# Pairing a minibinder with the C-terminal strand of HypA

An exposed β-strand poses a chemical problem: its backbone offers much the same hydrogen bonds as any other strand, so a partner must also suit the particular side chains around it. On the hydrogenase maturation factor HypA from the Asgard group, those side chains are a mix of hydrophobic, polar and charged groups, lying beside a helix. All effects on binding described here are estimated from structural models, and none has been tested by experiment.

Target sequence: MHEYSLASAIVEQVKKIAQEHNASKVKTITVSADPYEMVIPDLLKEAYGIITDELELFKDSKLELLILPAEIICIDCDHKGEPSIDGDDEFAYNFRCAKCGSRDTHLNIRHLTIETVDLEIPE

Starting minibinder, 65 residues: GRIRIHIYFLKEPLTLEEAEAIAARLAQELRNEGVIVEEVIVEPEPGGGFIITIIYIVQKLPNDN

Folding the sequences together gives this model.
């Protein structure tokens, strides 16, 4: 499943990071996803819980998911930001640059990203 | 005291000066929460972007021993 594969990848990456820093515990992992990645937060958190259930390093840890607003890049003025929507639908061809009004924009679809990792180090 | 590490992954094309400004702001936000910031490290990544590592102590101020 999409969410299970994502959770597994996140845990493996954080495991590597924690080992590099000799961490005793992972406290919080914050990840972000583009709205067009179609990640279901409750399913991702459920998969995370299943994967980490047997891992002492992740005991009592939390996974936080931030769904980002849509982002466009304007070809006319190079503005990167949230689109202005001209129409009834949130389809990308209804997007305009919020700065200059241009229709000549394209989606900047961002991959799921680890934003922060909060680790605990023994004294 | 308990030592914690926050690691931030900055993926945008930033200058070192911009990354250092972000790191300073993040460290100040932690100080405002009452922790002792021990170290702030800004490291560039080969593919672009920066990693900010902030090492801090969670024990309450002032010294409670």

The binder's first strand runs along the target's last, with binder I3, I5, I7 and F9 making backbone hydrogen bonds to target I121, L119, V117 and E115, respectively. Binder I5, I7 and F9 also reach the target helix, while R4, H6 and Y8 meet the polar face of the target strand. Each design is compared with the parent, the best design up to that point.

## F9R

Binder F9 rests against target I17 and I114 while its backbone pairs with E115. With arginine here, the design is a much poorer predicted binder, and the starting sequence remains the parent. The variant cannot be placed reliably on the target. A charged group is probably ill suited to a patch made of isoleucines.

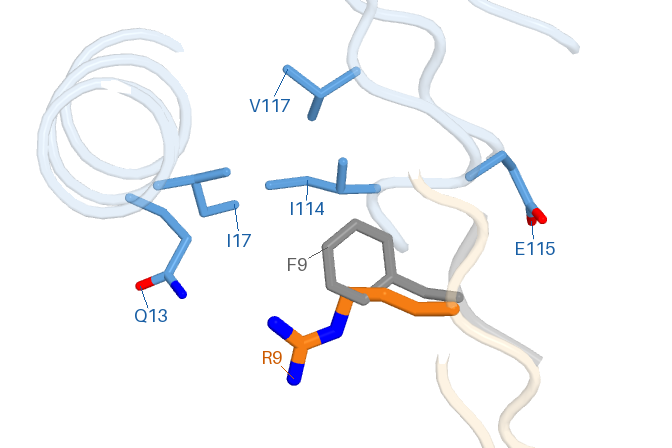
F9R laid onto the parent's pose, with the old side chain in gray, the new one in orange and target Q13, I17, I114, E115 and V117 in blue. Dashes in these pictures mark polar contacts in a single prediction; some don't hold up in repeat predictions, and the text doesn't count them.

## H6V/K11H

Binder H6 lies against target D118, and K11, in the loop after the first strand, touches target T113. Together the mutations are predicted to stabilize the complex greatly, and this design becomes the parent.

V6 and H11 keep those contacts, and H11 adds a hydrogen bond to the backbone of target I114. Elsewhere, binder Y56 gains a hydrogen bond to target D118, R4 reaches target E120, and F9 meets target E115. Valine's preference for β-strands and the new hydrogen bonds may both help, but neither mutation can be credited alone.

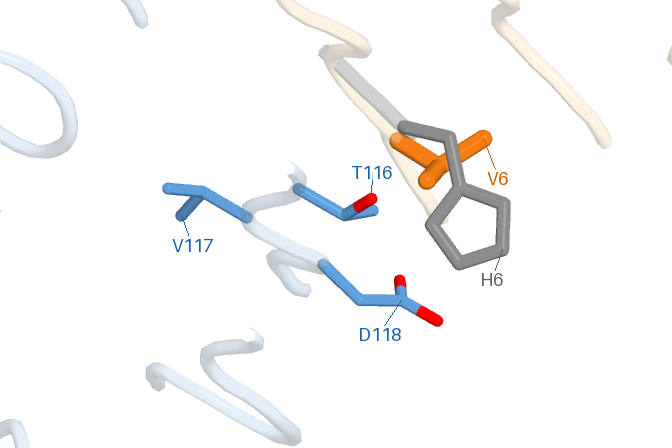
H6V beside target T116, V117 and D118.

## F9R on the H6V/K11H parent

In this parent, binder F9 contacts target I17, I114 and E115. Arginine is predicted to destabilize the complex severely and is not kept. The binder adopts a different pose, in which R9 only grazes target T113. The same outcome in both backgrounds suggests that the patch needs a hydrophobic partner.

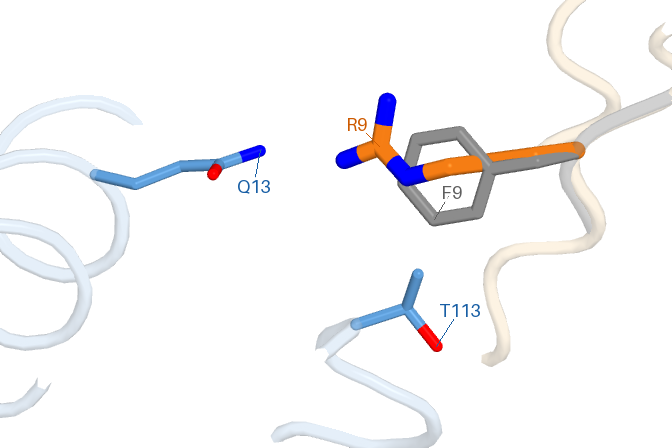
F9R near target Q13 and T113, with the parent binder laid onto the new pose.

## I7V

Binder I7 pairs with the backbone of target V117 and leans on H21 in the target helix. Trimming it to valine gives a poorer predicted binder, so I7 stays. V7 keeps the backbone bond but no longer touches H21. Both residues suit a strand, so the likely cost is valine's shorter reach.

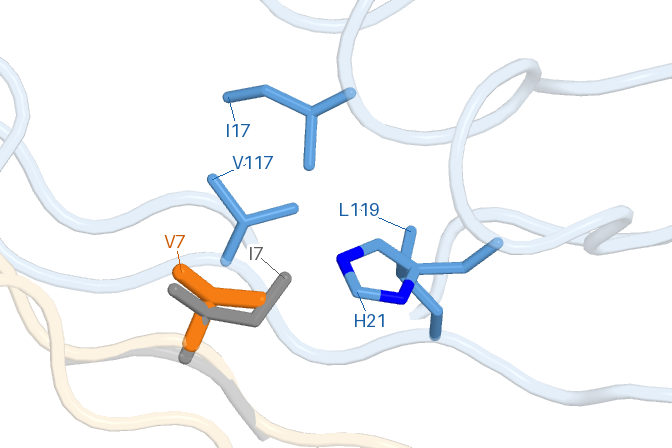
I7V among target I17, H21, V117 and L119.

## I5Y

Binder I5 sits against target H21 and I121, with its backbone bonded to L119. Tyrosine makes the design a far poorer predicted binder, and the parent is unchanged. No dependable binding pose emerges. One plausible explanation is that the space between the target's helix and strand cannot take a large, rigid ring here.

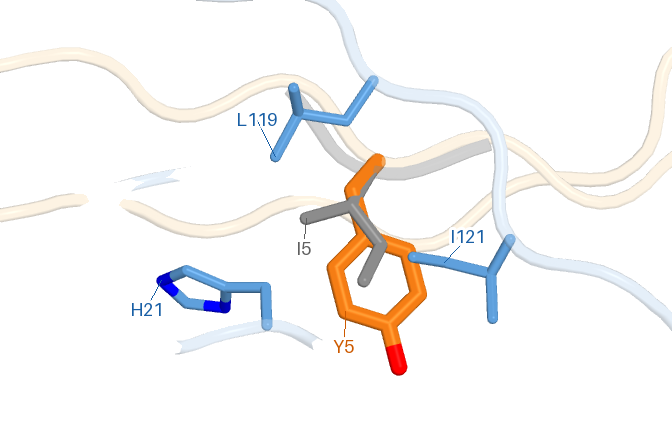
I5Y with target H21, L119 and I121.

## H11R/Y56A

Binder H11 touches target T113 and bonds to the backbone of I114, while Y56, on the binder's third strand, bonds to target D118. The double mutation is predicted to be strongly destabilizing and is dropped. The binder's placement becomes too uncertain to assign contacts. Alanine lacks the tyrosine's ring and hydroxyl, and arginine may not reproduce the histidine's geometry, but their effects cannot be separated.

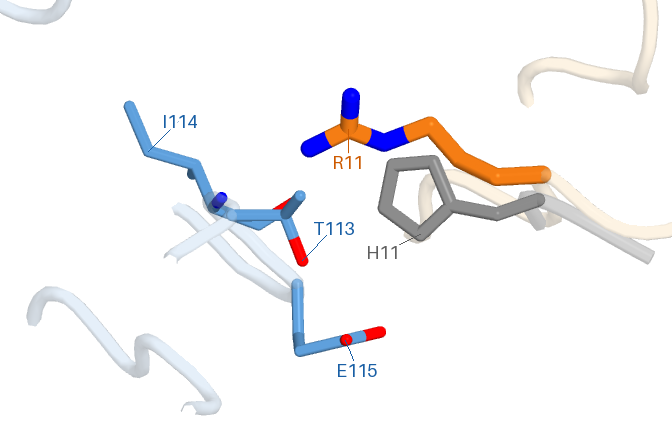
H11R laid onto the parent's pose, near target T113, I114 and E115.

## I3R

Binder I3 meets target I121 through both side-chain packing and a backbone hydrogen bond. The arginine variant is a better predicted binder and becomes the parent. R3 makes the same contacts, so these do not explain the gain. Its long aliphatic stem may stand in for isoleucine while its charge complements the acidic end of the target, which carries E120 and E123.

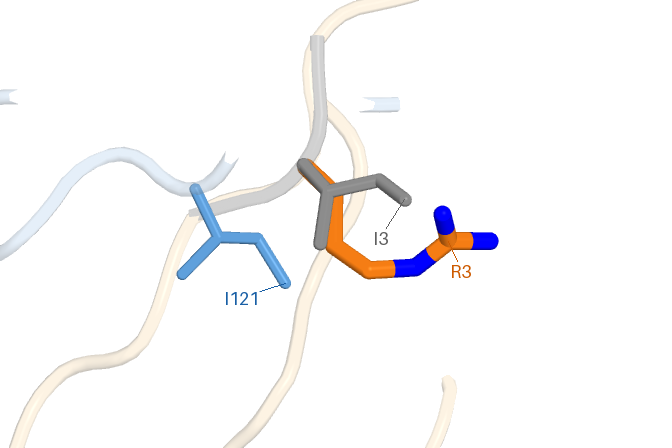
I3R next to target I121.

## I5A

Binder I5 contacts target H21 and I121 and pairs with L119. Cutting it back to alanine is predicted to stabilize the complex, and the mutation is carried forward.

A5 gives up H21 but retains I121 and the backbone bond. Its neighbors gain contacts: binder R3 now bonds to the backbone of target P122 and lies against E123, and binder I7 reaches target L119. A smaller side chain may let the strands settle together more comfortably, outweighing the packing lost at this position.

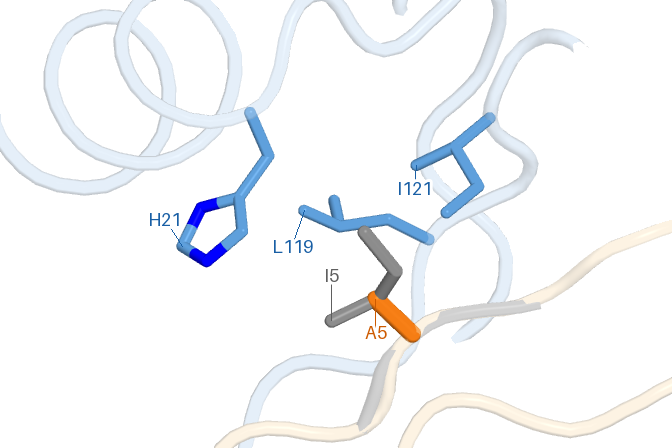
I5A with target H21, L119 and I121.

## R3L/R4D

Binder R3 engages target I121, P122 and E123. Binder R4 forms a salt bridge with target D118 and touches L119, E120 and the similarly charged K27. Replacing both arginines yields a much poorer predicted binder, and the parent stands.

L3 loses the P122 bond and the packing against I121. D4 forms a salt bridge with K27 but has none with D118, and its charge sits close to that of E120. Binder I55 loses its contact with target I121, and Y56 its bond to D118. Making the binder more negative opposite an acidic strand probably costs more than the new ion pair returns, though each mutation's share is unclear.

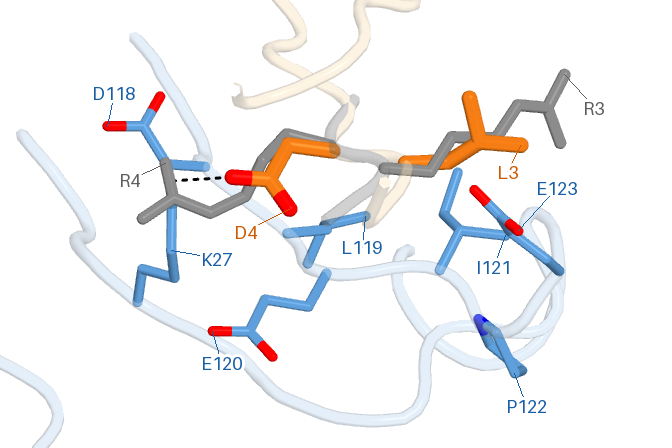
R3L/R4D along target K27, D118, L119, E120, I121, P122 and E123.

## Y56E

Binder Y56 reaches from the third strand to hydrogen-bond with target D118. Glutamate is predicted to destabilize the complex greatly, so tyrosine is retained. E56 finds no consistent partner on the target. Binder R3 also lets go of target P122 and E123, and R4 of target K27. Repulsion between the new carboxylate and D118, or the absence of the ring, may unsettle the wider interface.

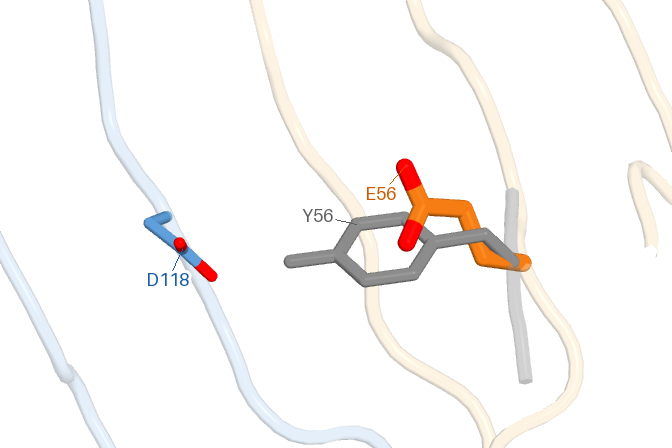
Y56E opposite target D118.

## V6S

Binder V6 rests against target D118. Serine leaves predicted binding about the same, and the parent keeps valine. S6 makes a hydrogen bond to D118, but binder R4 loses its salt bridge to that residue and its contact with target E120, and the Y56 bond to D118 disappears. The serine seems to trade one set of interactions for another, which shows why a new hydrogen bond need not be a net gain.

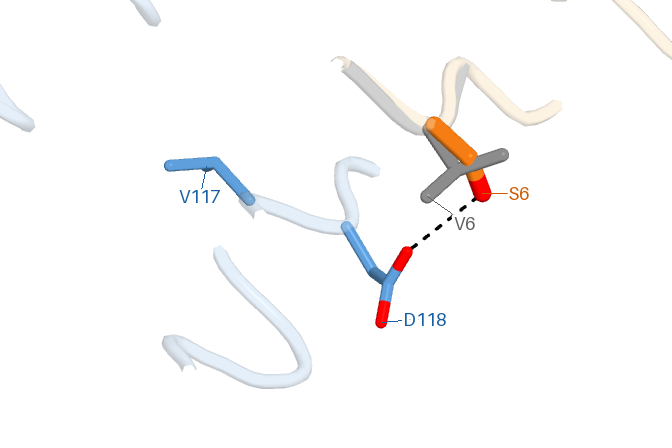
V6S beside target V117 and D118.

## R3L

Binder R3 lies against target I121 and E123 and bonds to the backbones of I121 and P122. With leucine as the only change, the design is a far poorer predicted binder and is set aside. L3 holds on to I121 but loses P122 and E123, and binder I55 parts from I121. Hydrophobic packing apparently cannot replace arginine's charge and hydrogen bonding. The earlier R3L/R4D result therefore cannot be blamed on D4 alone.

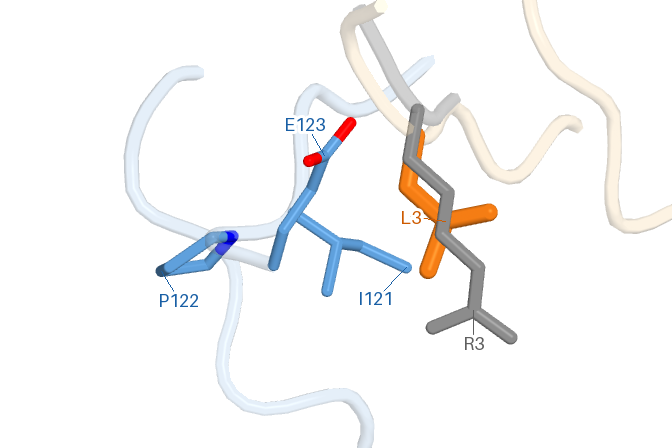
R3L with target I121, P122 and E123.

## A5Y/F9P

Binder A5 pairs with target L119 and touches I121, while binder F9 pairs with target E115 and covers I17 and I114. This combination is predicted to destabilize the complex sharply and is not adopted.

The pose shifts: Y5 lands on target D118, P9 only brushes E115, and binder R3 loses its hold on target I121 and P122. Binder R4 now meets I121, and Y8 meets I17. Proline has no backbone NH to offer a neighboring strand, and tyrosine at position 5 is unfavorable in an earlier parent, so either could upset the pairing.

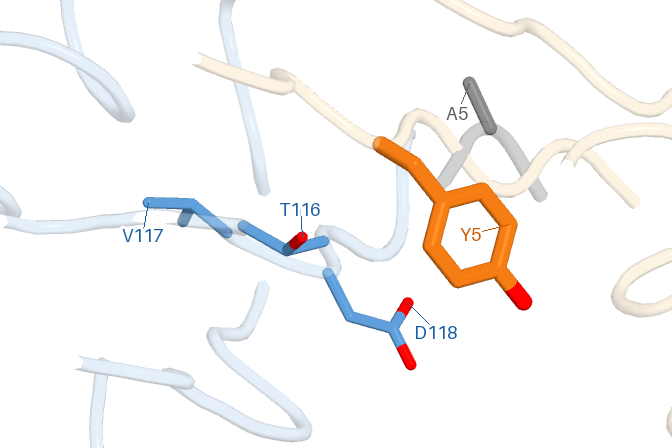
A5Y near target T116, V117 and D118, with the parent binder laid onto the new pose.

## R3E

Binder R3 spans target I121, P122 and E123. Reversing its charge produces a much poorer predicted binder, leaving the parent in place. E3 retains only the I121 contacts, while binder R4 loses target E120 and I55 loses target I121. The acidic end of the target probably repels glutamate, in keeping with arginine's advantage over isoleucine and leucine.

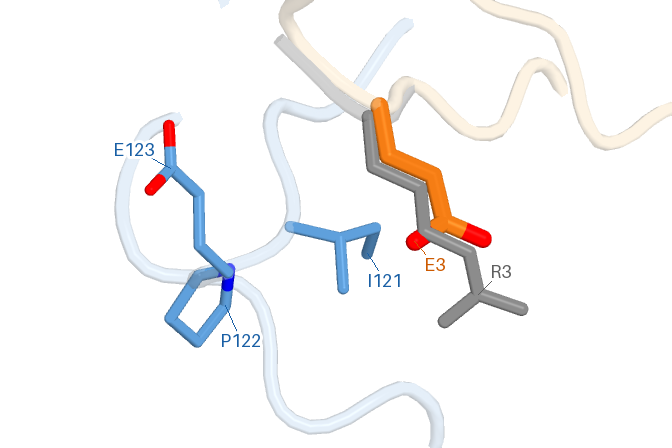
R3E with target I121, P122 and E123.

## R4Q/F9Q

Binder R4 forms its salt bridge with target D118 and touches K27, L119 and E120, and binder F9 sits on target I17 and I114. Glutamine at both positions is predicted to be highly destabilizing, and neither is kept.

Q4 touches and hydrogen-bonds to K27, but the salt bridge is gone, as is the bond from binder Y56 to D118. Q9 preserves the backbone bond to target E115 without covering the isoleucines, although binder I7 now reaches I17. Lost hydrophobic packing would fit the F9R results, but the change at position 4 may also contribute.

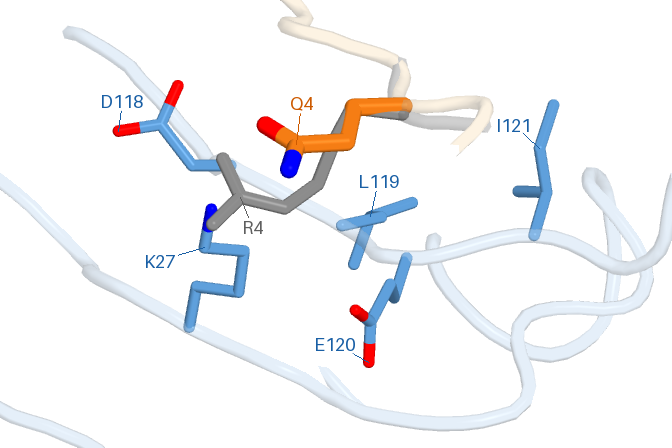
R4Q among target K27, D118, L119, E120 and I121.

## T53Y

T53, on the binder's third strand, makes only glancing contact with target H21. The tyrosine variant is a much poorer predicted binder, so threonine stays. Y53 does settle against H21, but binder I7 loses its contact with target L119. The ring may prop the surfaces apart, although these modest contact changes do not fully explain so large an effect.

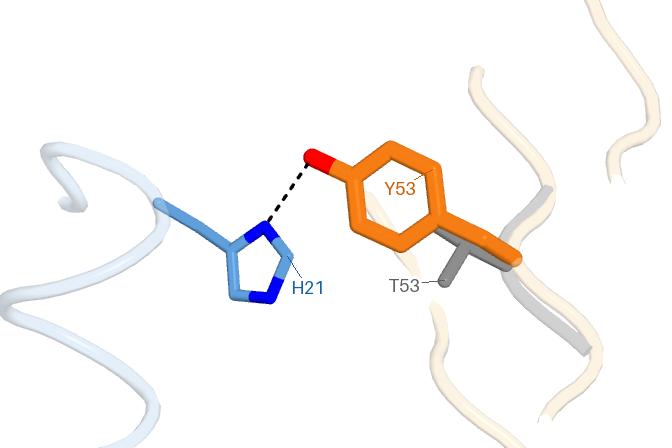
T53Y beside target H21.

## I3R/I5A/H6V/K11H and what HypA wants from a binder

The best design overall carries I3R/I5A/H6V/K11H. It is a far better predicted binder than the start, and its interface is modeled with confidence.

Final sequence: GRRRAVIYFLHEPLTLEEAEAIAARLAQELRNEGVIVEEVIVEPEPGGGFIITIIYIVQKLPNDN

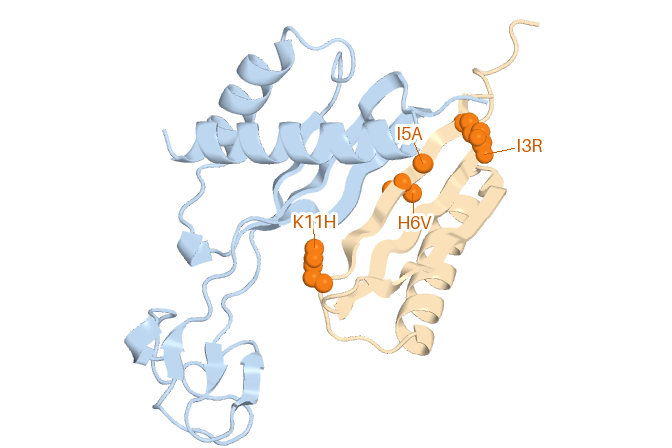
The final complex, with the target in pale blue, the binder in pale orange and the side chains that differ from the start as orange spheres.

The predictions favor a binder strand whose positions 3, 5, 7 and 9 pair with the backbone of target I121, L119, V117 and E115, with side chains matched to each setting. Position 3 does best with arginine beside the acidic C-terminus, and position 5 with a small residue such as alanine. Position 7 prefers isoleucine, long enough to reach target H21, and position 9 favors phenylalanine over target I17 and I114.

On the polar face, binder R4, V6 and Y56 surround target D118, with serine tolerated at position 6. Binder H11 adds a hydrogen bond to the backbone of target I114. The separate contributions of R4 and H11 remain uncertain, because both change only alongside other residues.

The models disfavor bulky rings at binder positions 5 and 53, leucine at 3, a shorter side chain at 7, a charge at 9, and acidic residues at 3 or 56. They favor judging each new contact by what it does to the rest of the interface.